Scientist: The starting design is a 91-residue minibinder against purine nucleoside phosphorylase. How does it sit on the target?

Target sequence: MEDGFTYEDYQNTAEWLLSHTTHRPQVAVICGSGLGGLTDKLTETQVFDYSDIPNFPRSTVPGHAGRLVFGFLNGRACVMMQGRFHLYEGYPLWKVTFPVRVFRLLGVDTLVVTNAAGGLNPKFEVGDIMLIRDHINLPGFCGQNPLRGPNEERFGVRFPAMSDAYDRTMRQKALSAWKQMGEQRELQEGTYVMIAGPNFETVAEARLLQKLGADAVGMSTVPEVVVARHCGLRVFGFSLITNKVILDYENLEKANHEEVLEAGKQAAQKLEQFVSILMASVPLPGNVS

Starting binder sequence: ERRALLVRVHYPDGGSAFARLDYDAGTGRPTQEQPYISFNGNATPEQRAAFQALVRELEAARSEAEFDAAIERFAARHPDARVYATRLRLR

Co-folded model of the target and the binder:
């Protein structure tokens, strides 16, 4: 356990799931804070509590229900994580990312990541949706990388490329689909930077993150994407901008988790609708790029 | 008894392919209408075609020994590729 999961552990969990559901998902979705309502759009659902699934960690964060939901979203077979795991919960990254490799073994070929994030880009407003173009893995620079340690060749190569982590074709389709929806605010596009948490960034740290080229900051997602790309999943995703990051010492507002959960319920519903629409754009199985 | 055969291929240029074939362990016959196949975007047309041919051989196979033989032949024809197979019990 402390040295990570063996391939057989992932295999056992996948066998358990395949034995307990007839669902065979193509797409996995990770629902970020405040975005668990996406599961309400699924049809023909089957629900598993994480505590019933072999090897799944438990979610300890408000806003993360701890359920795995199978169903169909706009005609696509999906599995959704209603609640994810975070480094700041005290989990090692091989626990945080455990579901991603299980999904690969179920036959998933596409991972949709969603999160709540603080806006670093001054053009962003609370309620904006940012299409994630790229990420900055700050914990990874300090050795917190889920691929650290021996490589399991059955999942992926030792040195996976990350320059193409966020699928360009899906990003182009997302931009086009957003325009056709006729929204007043444009779909933002930008770079997500991960910090480990649980505390929010200081003013000096926020300014540094801007200088590094980040457009949004959060505490999740990046390890999941790294593992997904290692095992060959297509990835695309979105940040819901729930607050503007504090960038000057005269601002007396403070970020807090409850504000993140309450921010932008209409924007959350819009993102959930948008993800549903985009299911039609995911390539069909057997001809996947 | 039902099982799933999972086959994964990594090519040296970064392309990859994956297939899942659900089958009856006693007859070796597929138990789904079509096998599930996926590629990453780096897979070339030649790599895609070769892997699709392997999957057709697996669909025609009637035993786990025939699955293994088809996979071994594919691996021999593609010595620069890394080929992995796993079986899951489905009950």
């Amino acid at each position: 356990m402390e040295d990570g999961f063996t391939y057989e552990d992932y295999q056992n969990t996948a066998e358990w799931l395949l034995s307990h559901t007839t669902h065979r998902p193509q797409v996995a979705v990770i629902c970020g804070s405040g975005l668990g309502g996406l599961t309400d759009k699924l049809t023909e659902t089957q629900v598993f509590d994480y505590s019933d699934i072999p090897n799944f960690p438990r979610s300890t964060v408000p806003g993360h229900a701890g359920r795995l939901v199978f169903g169909f979203l706009n005609g696509r077979a999906c599995v959704m994580m209603q609640g994810r795991f975070h480094l700041y919960e005290g989990y090692p990254l091989w626990k945080v990312t455990f579901p991603v490799r299980v999904f690969r073994l179920l036959g998933v070929d596409t991972l949709v990541v969603t999160n709540a994030a603080g806006g670093l880009n001054p053009k962003f407003e609370v309620g904006d949706i940012m299409l994630i173009r790229d990420h900055i893995n700050l914990p990874g620079f300090c050795g917190q990388n889920p691929l650290r340690g021996p490589n399991e060749e059955r999942f992926g190569v030792r040195f996976p490329a990350m320059s193409d982590a966020y699928d360009r074709t899906m990003r182009q389709k997302a931009l086009s689909a957003w325009k056709q929806m006729g929204e007043q605010r444009e779909l933002q596009e930008g770079t997500y930077v991960m910090i480990a948490g649980p505390n929010f960034e200081t003013v000096a740290e926020a300014r540094l993150l801007q200088k590094l080229g980040a457009d949004a900051v959060g505490m999740s997602t990046v390890p999941e994407v790294v593992v997904a790309r290692h095992c060959g999943l297509r990835v695309f995703g979105f940040s819901l901008i729930t607050n503007k990051v504090i960038l000057d010492y005269e601002n007396l507002e403070k970020a807090n988790h409850e504000e993140v959960l309450e921010a932008g319920k209409q924007a959350a519903q819009k993102l959930e609708q948008f993800v549903s629409i985009l299911m039609a754009s995911v390539p069909l199985p057997g001809n996947v790029s | 008894e039902r099982r799933a055969l999972l086959v994964r291929v990594h090519y040296p240029d970064g392309g990859s392919a994956f297939a899942r074939l659900d089958y009856d362990a006693g007859t070796g016959r597929p138990t789904q209408e079509q096998p599930y196949i996926s590629f990453n975007g780096n897979a070339t047309p030649e790599q895609r075609a070769a892997f699709q041919a392997l999957v057709r051989e697996l669909e025609a196979a009637r035993s786990e020994a025939e699955f293994d033989a088809a996979i071994e032949r594919f691996a021999a024809r593609h010595p620069d590729a890394r080929v992995y197979a796993t079986r899951l019990r489905l009950r």

Colleague: All the structures and binding effects here come from computation rather than measurement. The binder lays a four-stranded sheet across target helices and loops. On strand 1, its Arg8 and His10 hydrogen-bond to the backbone of the target loop spanning Glu153 to Val157. On strand 2, its Phe18 rests against target Arg104, and its Arg20 bonds to the backbone of target Leu106. Strand 3 reaches target Asp109 and Gly286, while strand 4 runs along the helix carrying target Tyr7, Gln11 and Glu15.

Scientist: Binder Ser38, on strand 3, hydrogen-bonds to target Arg104 and touches Asp109. What does S38F do?

Colleague: Computed binding stays about level, so the starting design remains the running best. Phe38 lies against target Gly232 instead, and binder Tyr36 picks up contact with target Arg104. The gains may roughly offset the losses.

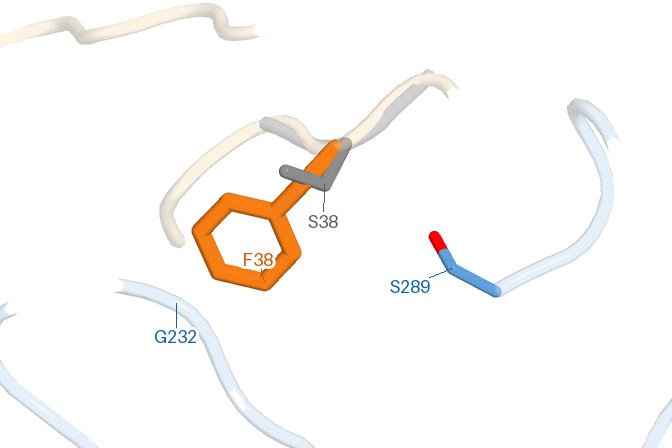
S38F beside target Gly232 and Ser289, with the old side chain gray, the new one orange and target residues blue. Dashes in these pictures mark polar contacts in a single prediction; the discussion ignores those that don't recur across predictions.

Scientist: On strand 4, binder Tyr84 leans on target Glu153 and Arg154. How does Y84Q fare?

Colleague: It is a poorer predicted binder and is dropped. The model cannot place it reliably, so its contacts are unknown. Possibly a flexible glutamine supports that loop less well than a flat ring.

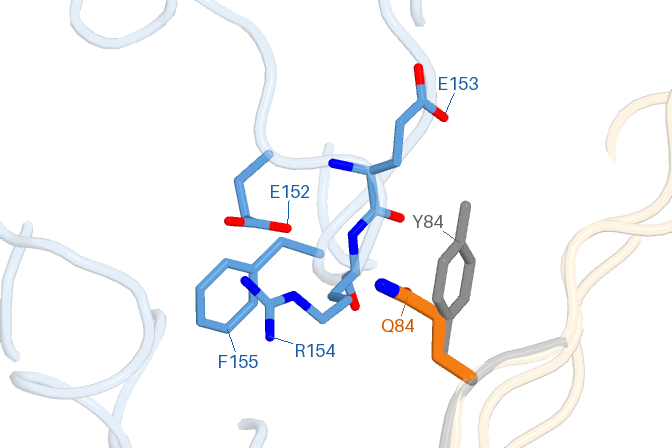
Y84Q laid onto the earlier pose, with target Glu152, Glu153, Arg154 and Phe155.

Scientist: Further along, binder Arg89 meets target Glu15 through a backbone hydrogen bond and a salt bridge. What about R89D?

Colleague: Computed binding goes down, and arginine stays. No dependable pose emerges, but aspartate would put a negative charge near the target's glutamate, probably turning attraction into repulsion.

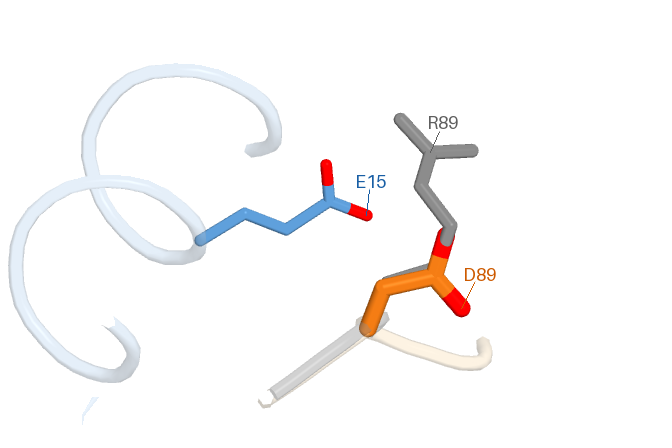
R89D laid onto the earlier pose, beside target Glu15.

Scientist: R48I is in the binder's first helix, where Arg48 has no lasting contact with the target. What happens?

Colleague: This design is more likely to bind, by the model, and becomes the running best. Ile48 has no lasting target contact either. Elsewhere, binder Asn42 gains a hydrogen bond to target Asp164, while binder His10 loses its bond to the backbone of target Glu153. The effect may be indirect, since the contacts do not clearly explain it.

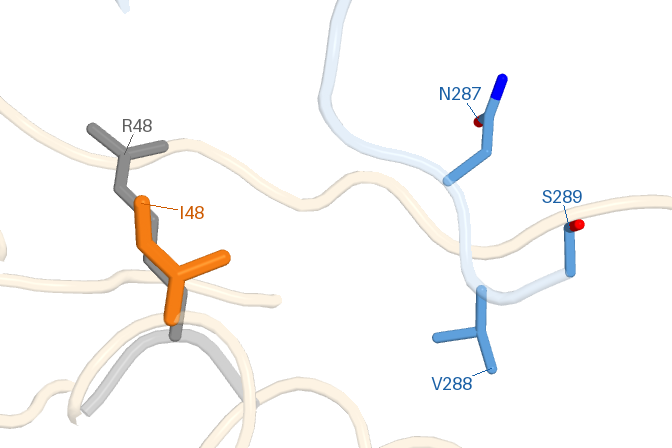
R48I, shown with target Asn287, Val288 and Ser289.

Scientist: That leaves binder His10 resting on target Gly156 and Val157. What comes of H10N?

Colleague: Computed binding goes up sharply, and Asn10 joins Ile48 in the running best. The asparagine hydrogen-bonds to both the backbone and side chain of target Glu153 and still touches Val157. The pose shifts, with binder Arg8 settling against target Arg154 and Gly156, and binder Arg20 gaining a bond to the backbone of target Leu105. The amide seems to have the reach and geometry this loop needs.

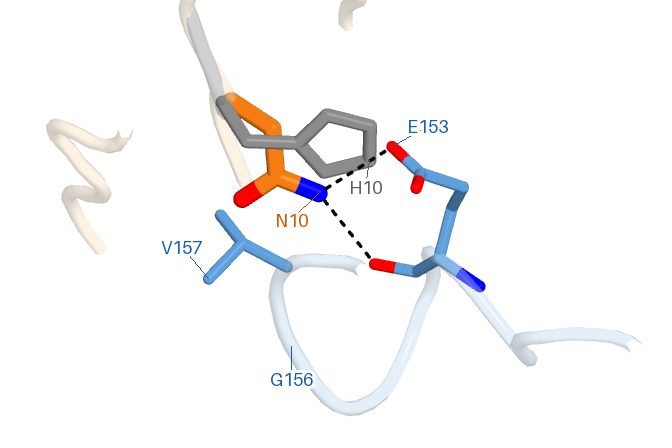
H10N with target Glu153, Gly156 and Val157, the old binder laid onto the new pose.

Scientist: Gly41, in a binder loop, only grazes target Asp164. What is the effect of G41P?

Colleague: The design is much less likely to bind, by the model, so glycine stays. Pro41 just brushes target Asp167 and Arg234. The pose shifts, and binder Asn10 loses its bond to the side chain of target Glu153 and its contact with Val157. Proline restricts the backbone far more than glycine, which may alter how the sheet is seated.

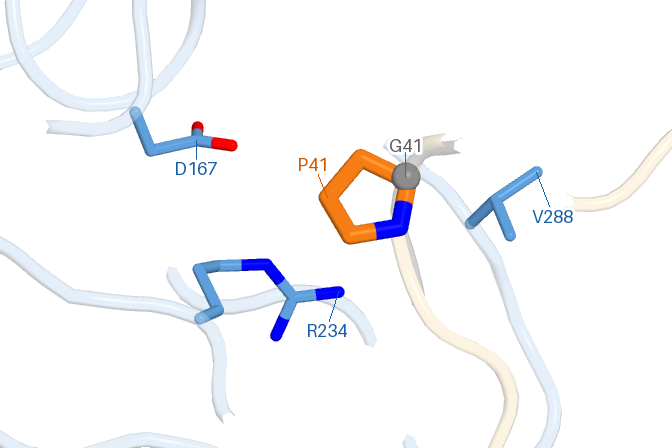
G41P with target Asp167, Arg234 and Val288, the old binder laid onto the new pose.

Scientist: How about Y84H, where the binder's tyrosine lies against target Glu153 and Arg154?

Colleague: That gives a better predicted binder, and His84 is carried forward with Ile48 and Asn10. Histidine touches the same target residues. Taken with the glutamine result, this suggests a flat ring suits the spot, though the contacts do not show why the smaller ring is preferred.

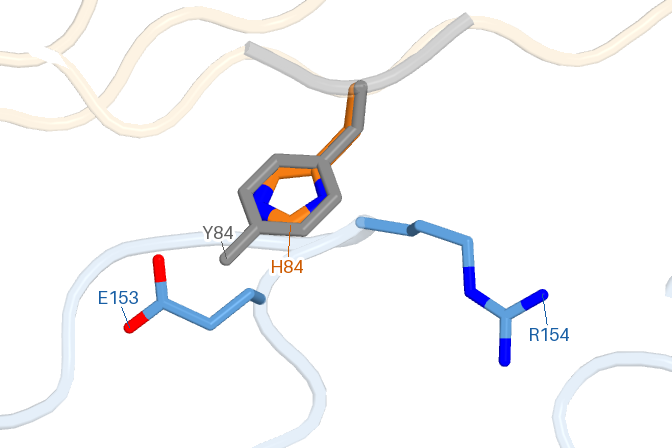
Y84H beside target Glu153 and Arg154.

Scientist: Binder Ser16, on strand 2, makes only faint contact with target Val157. What does S16R bring?

Colleague: A large fall in computed binding, so it is set aside. The binder adopts a different pose, in which its Arg16 forms a salt bridge with target Glu8 and a hydrogen bond with Asn12. These attractive contacts apparently fail to make up for leaving the earlier arrangement.

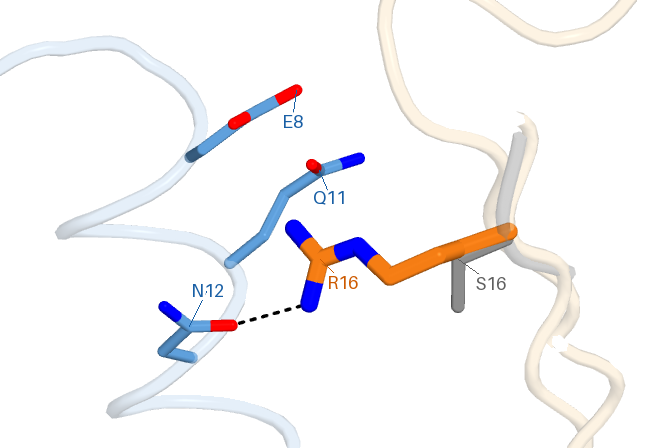
S16R with target Glu8, Gln11 and Asn12, the old binder laid onto the new pose.

Scientist: Binder Arg8 hydrogen-bonds to the backbones of target Arg154, Phe155 and Cys231, and lies along Phe155 and Gly156. What happens with R8N?

Colleague: It makes a far poorer predicted binder, and Arg8 is retained. Asn8 merely rests against target Arg154, without those hydrogen bonds. It is probably too short to reach the backbone carbonyls that arginine's broad guanidinium group can bridge.

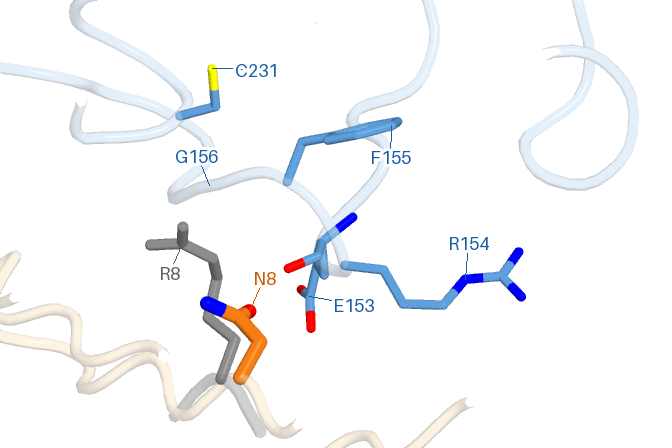
R8N among target Glu153, Arg154, Phe155, Gly156 and Cys231.

Scientist: Binder Arg20 bonds to the backbones of target Leu105 and Leu106. How does R20K compare?

Colleague: Computed binding drops steeply, and the running best is unchanged. There is no trustworthy pose to inspect. Lysine keeps the positive charge, so the likely loss is arginine's ability to donate hydrogen bonds across neighboring carbonyls.

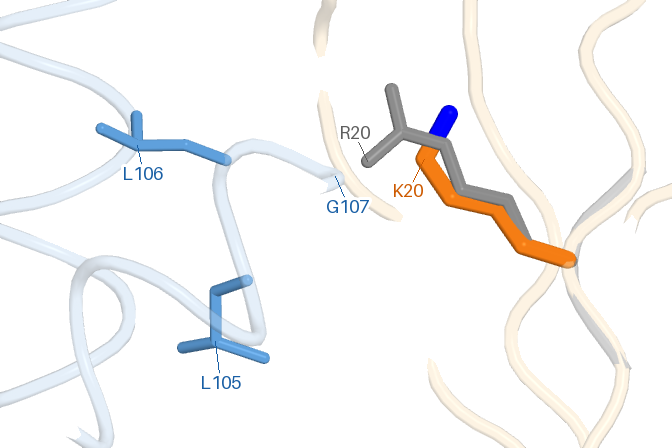
R20K laid onto the earlier pose, with target Leu105, Leu106 and Gly107.

Scientist: Ala76, in the binder's second helix, has no persistent target contact. And A76E?

Colleague: The design is about as likely to bind as before, by the model, and is not adopted. Glu76 also finds no stable partner on the target, so the added charge is presumably too distant to matter.

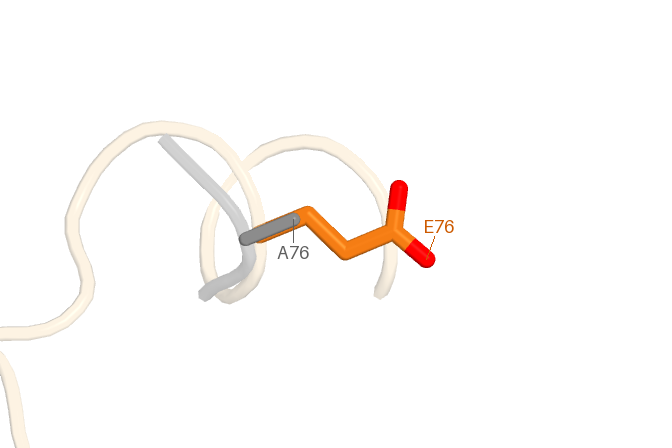
A76E, with no target residue close enough to be drawn.

Scientist: Binder Asn10 hydrogen-bonds to target Glu153 and touches Val157. What does the replacement N10Y do?

Colleague: By the model, binding becomes far less likely, so asparagine stays. Tyr10 lies against target Arg154, Phe155 and Gly156 and bonds to the Phe155 backbone. The pose shifts, and binder Arg8 loses its hold on target Phe155 and Gly156. The large ring appears to compete with that arginine while giving up the Glu153 bonds.

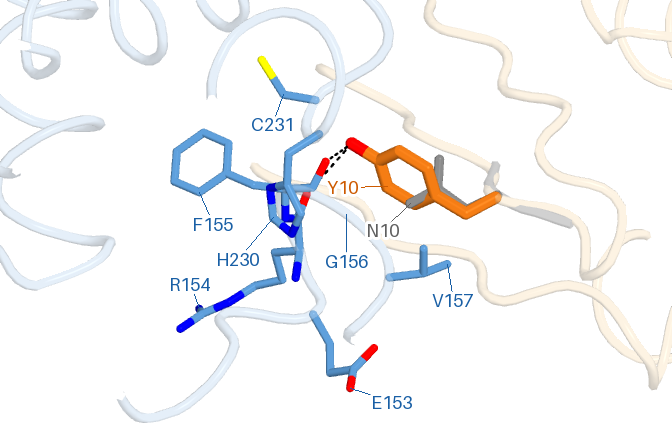
N10Y with target Glu153 through Val157, His230 and Cys231, the old binder laid onto the new pose.

Scientist: Binder Leu90, in a loop, touches target Leu18, and its backbone bonds to target Arg24. What about L90V?

Colleague: Computed binding is essentially unchanged, and leucine is kept. Val90 only skims those residues, while binder Arg20 gains contact with target Gly107. Close packing at this end of the binder may contribute little.

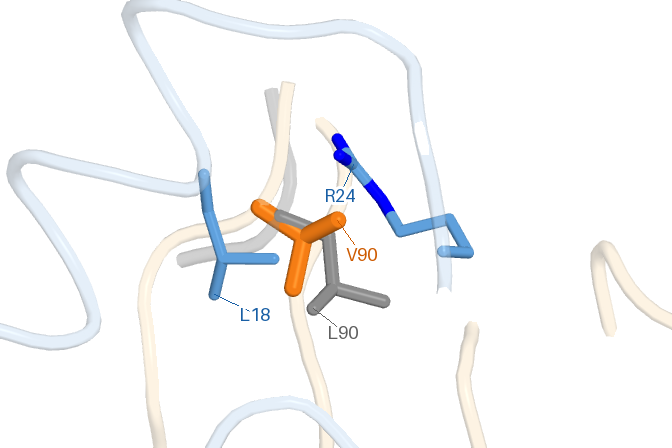
L90V near target Leu18 and Arg24.

Scientist: N10S changes the binder asparagine that bonds to target Glu153 and rests on Val157. How does it fare?

Colleague: It is a much poorer predicted binder and is discarded. Its placement is uncertain, but serine may be too short to engage both the backbone and side chain of target Glu153. With histidine and tyrosine also trailing asparagine, the position seems to need a particular shape as well as polarity.

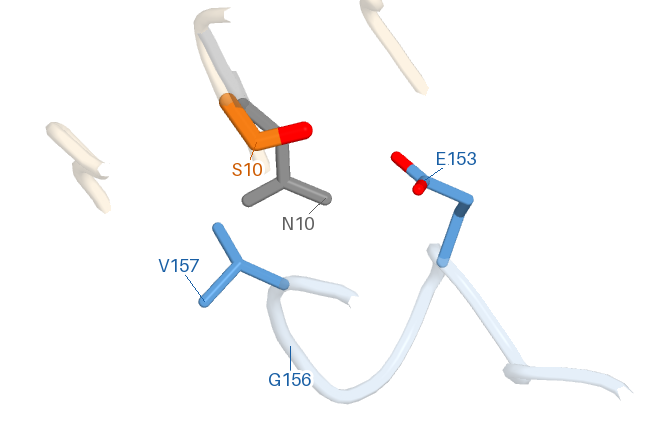
N10S laid onto the earlier pose, with target Glu153, Gly156 and Val157.

Scientist: In the running best, binder Ser38 no longer has a consistent target contact. What follows from S38L?

Colleague: Computed binding goes down a long way, so serine remains. The model settles on no reliable pose, and the contacts offer no explanation. Bulk alone is a doubtful cause, since phenylalanine is tolerated here in the starting design, although the surroundings have since shifted.

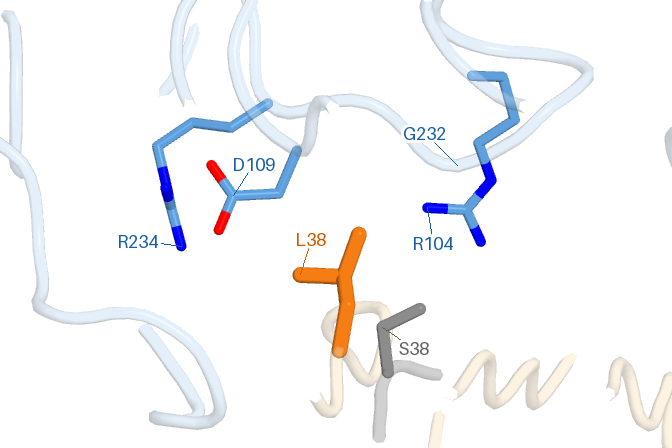
S38L, shown with target Arg104, Asp109, Gly232 and Arg234.

Scientist: On strand 4, binder Thr86 hydrogen-bonds to target Tyr7 and nestles against Tyr7 and Arg154. What does T86N do?

Colleague: That design is less likely to bind, by the model, and is not kept. Asn86 still bonds to target Tyr7 and adds a bond to Gln11, but loses contact with Arg154. Threonine's branched side chain favors strands and may fit here better, outweighing the extra hydrogen bond.

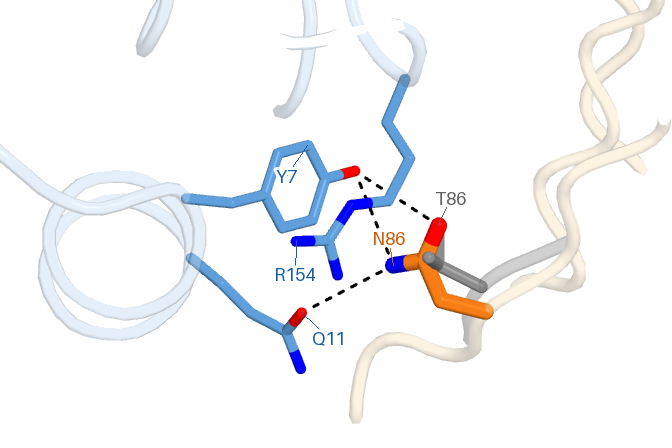
T86N beside target Tyr7, Gln11 and Arg154.

Scientist: Asn40, in a binder loop, lightly brushes target Val157. What is the result of N40M?

Colleague: Computed binding falls heavily, and the replacement is left out. Met40 settles against target Arg229 and Gly232, and binder Arg8 and Arg20 gain some packing too. These added contacts do not account for the fall.

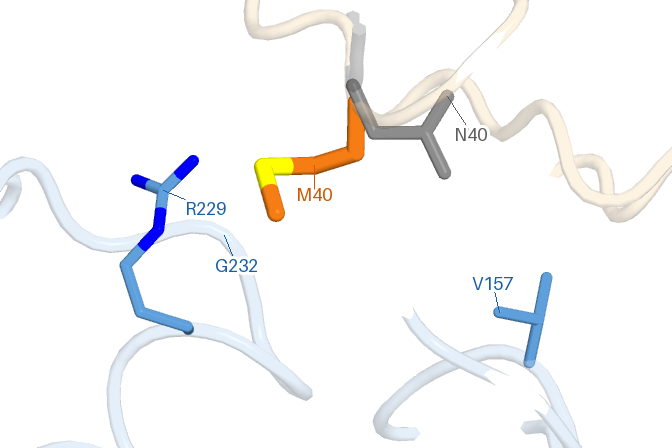
N40M with target Val157, Arg229 and Gly232.

Scientist: Which design is best overall?

Colleague: The one carrying R48I, H10N and Y84H. It is a far better predicted binder than the start, and its interface is modelled with confidence.

Its sequence: ERRALLVRVNYPDGGSAFARLDYDAGTGRPTQEQPYISFNGNATPEQIAAFQALVRELEAARSEAEFDAAIERFAARHPDARVHATRLRLR

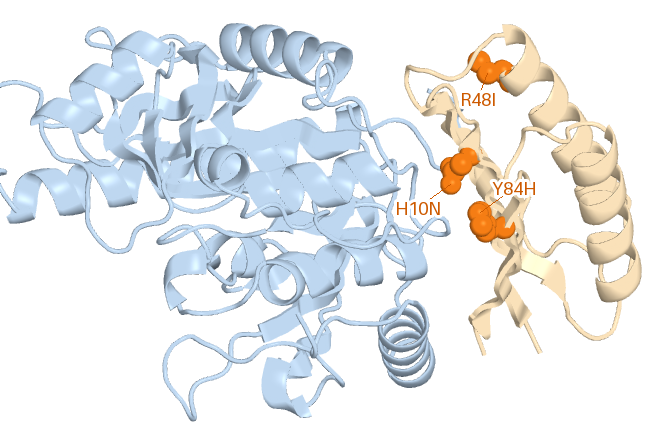
The whole final complex, with the target pale blue, the binder pale orange and the side chains from R48I, H10N and Y84H as orange spheres.

Scientist: So what does this target want from a binder?

Colleague: The predictions favor side chains that hydrogen-bond to its exposed backbone. Binder Arg8 reaches target Arg154, Phe155 and Cys231, binder Arg20 reaches target Leu105 and Leu106, and the compact amide of binder Asn10 fits target Glu153. On the binder's fourth strand, they favor a ring at 84, preferably histidine, threonine at 86 against target Tyr7, and arginine over aspartate at 89 beside target Glu15. Binder Ile48 is also favored, for unclear reasons, while the replacements tried at 76 and 90 matter little.

They argue against shortening binder Arg8 or Arg20, even when the charge is kept at 20, and against a larger or smaller side chain at 10. They also disfavor arginine at 16, leucine at 38, methionine at 40 and proline at 41, binder positions where the smaller original residues do much better in the model despite hardly meeting the target.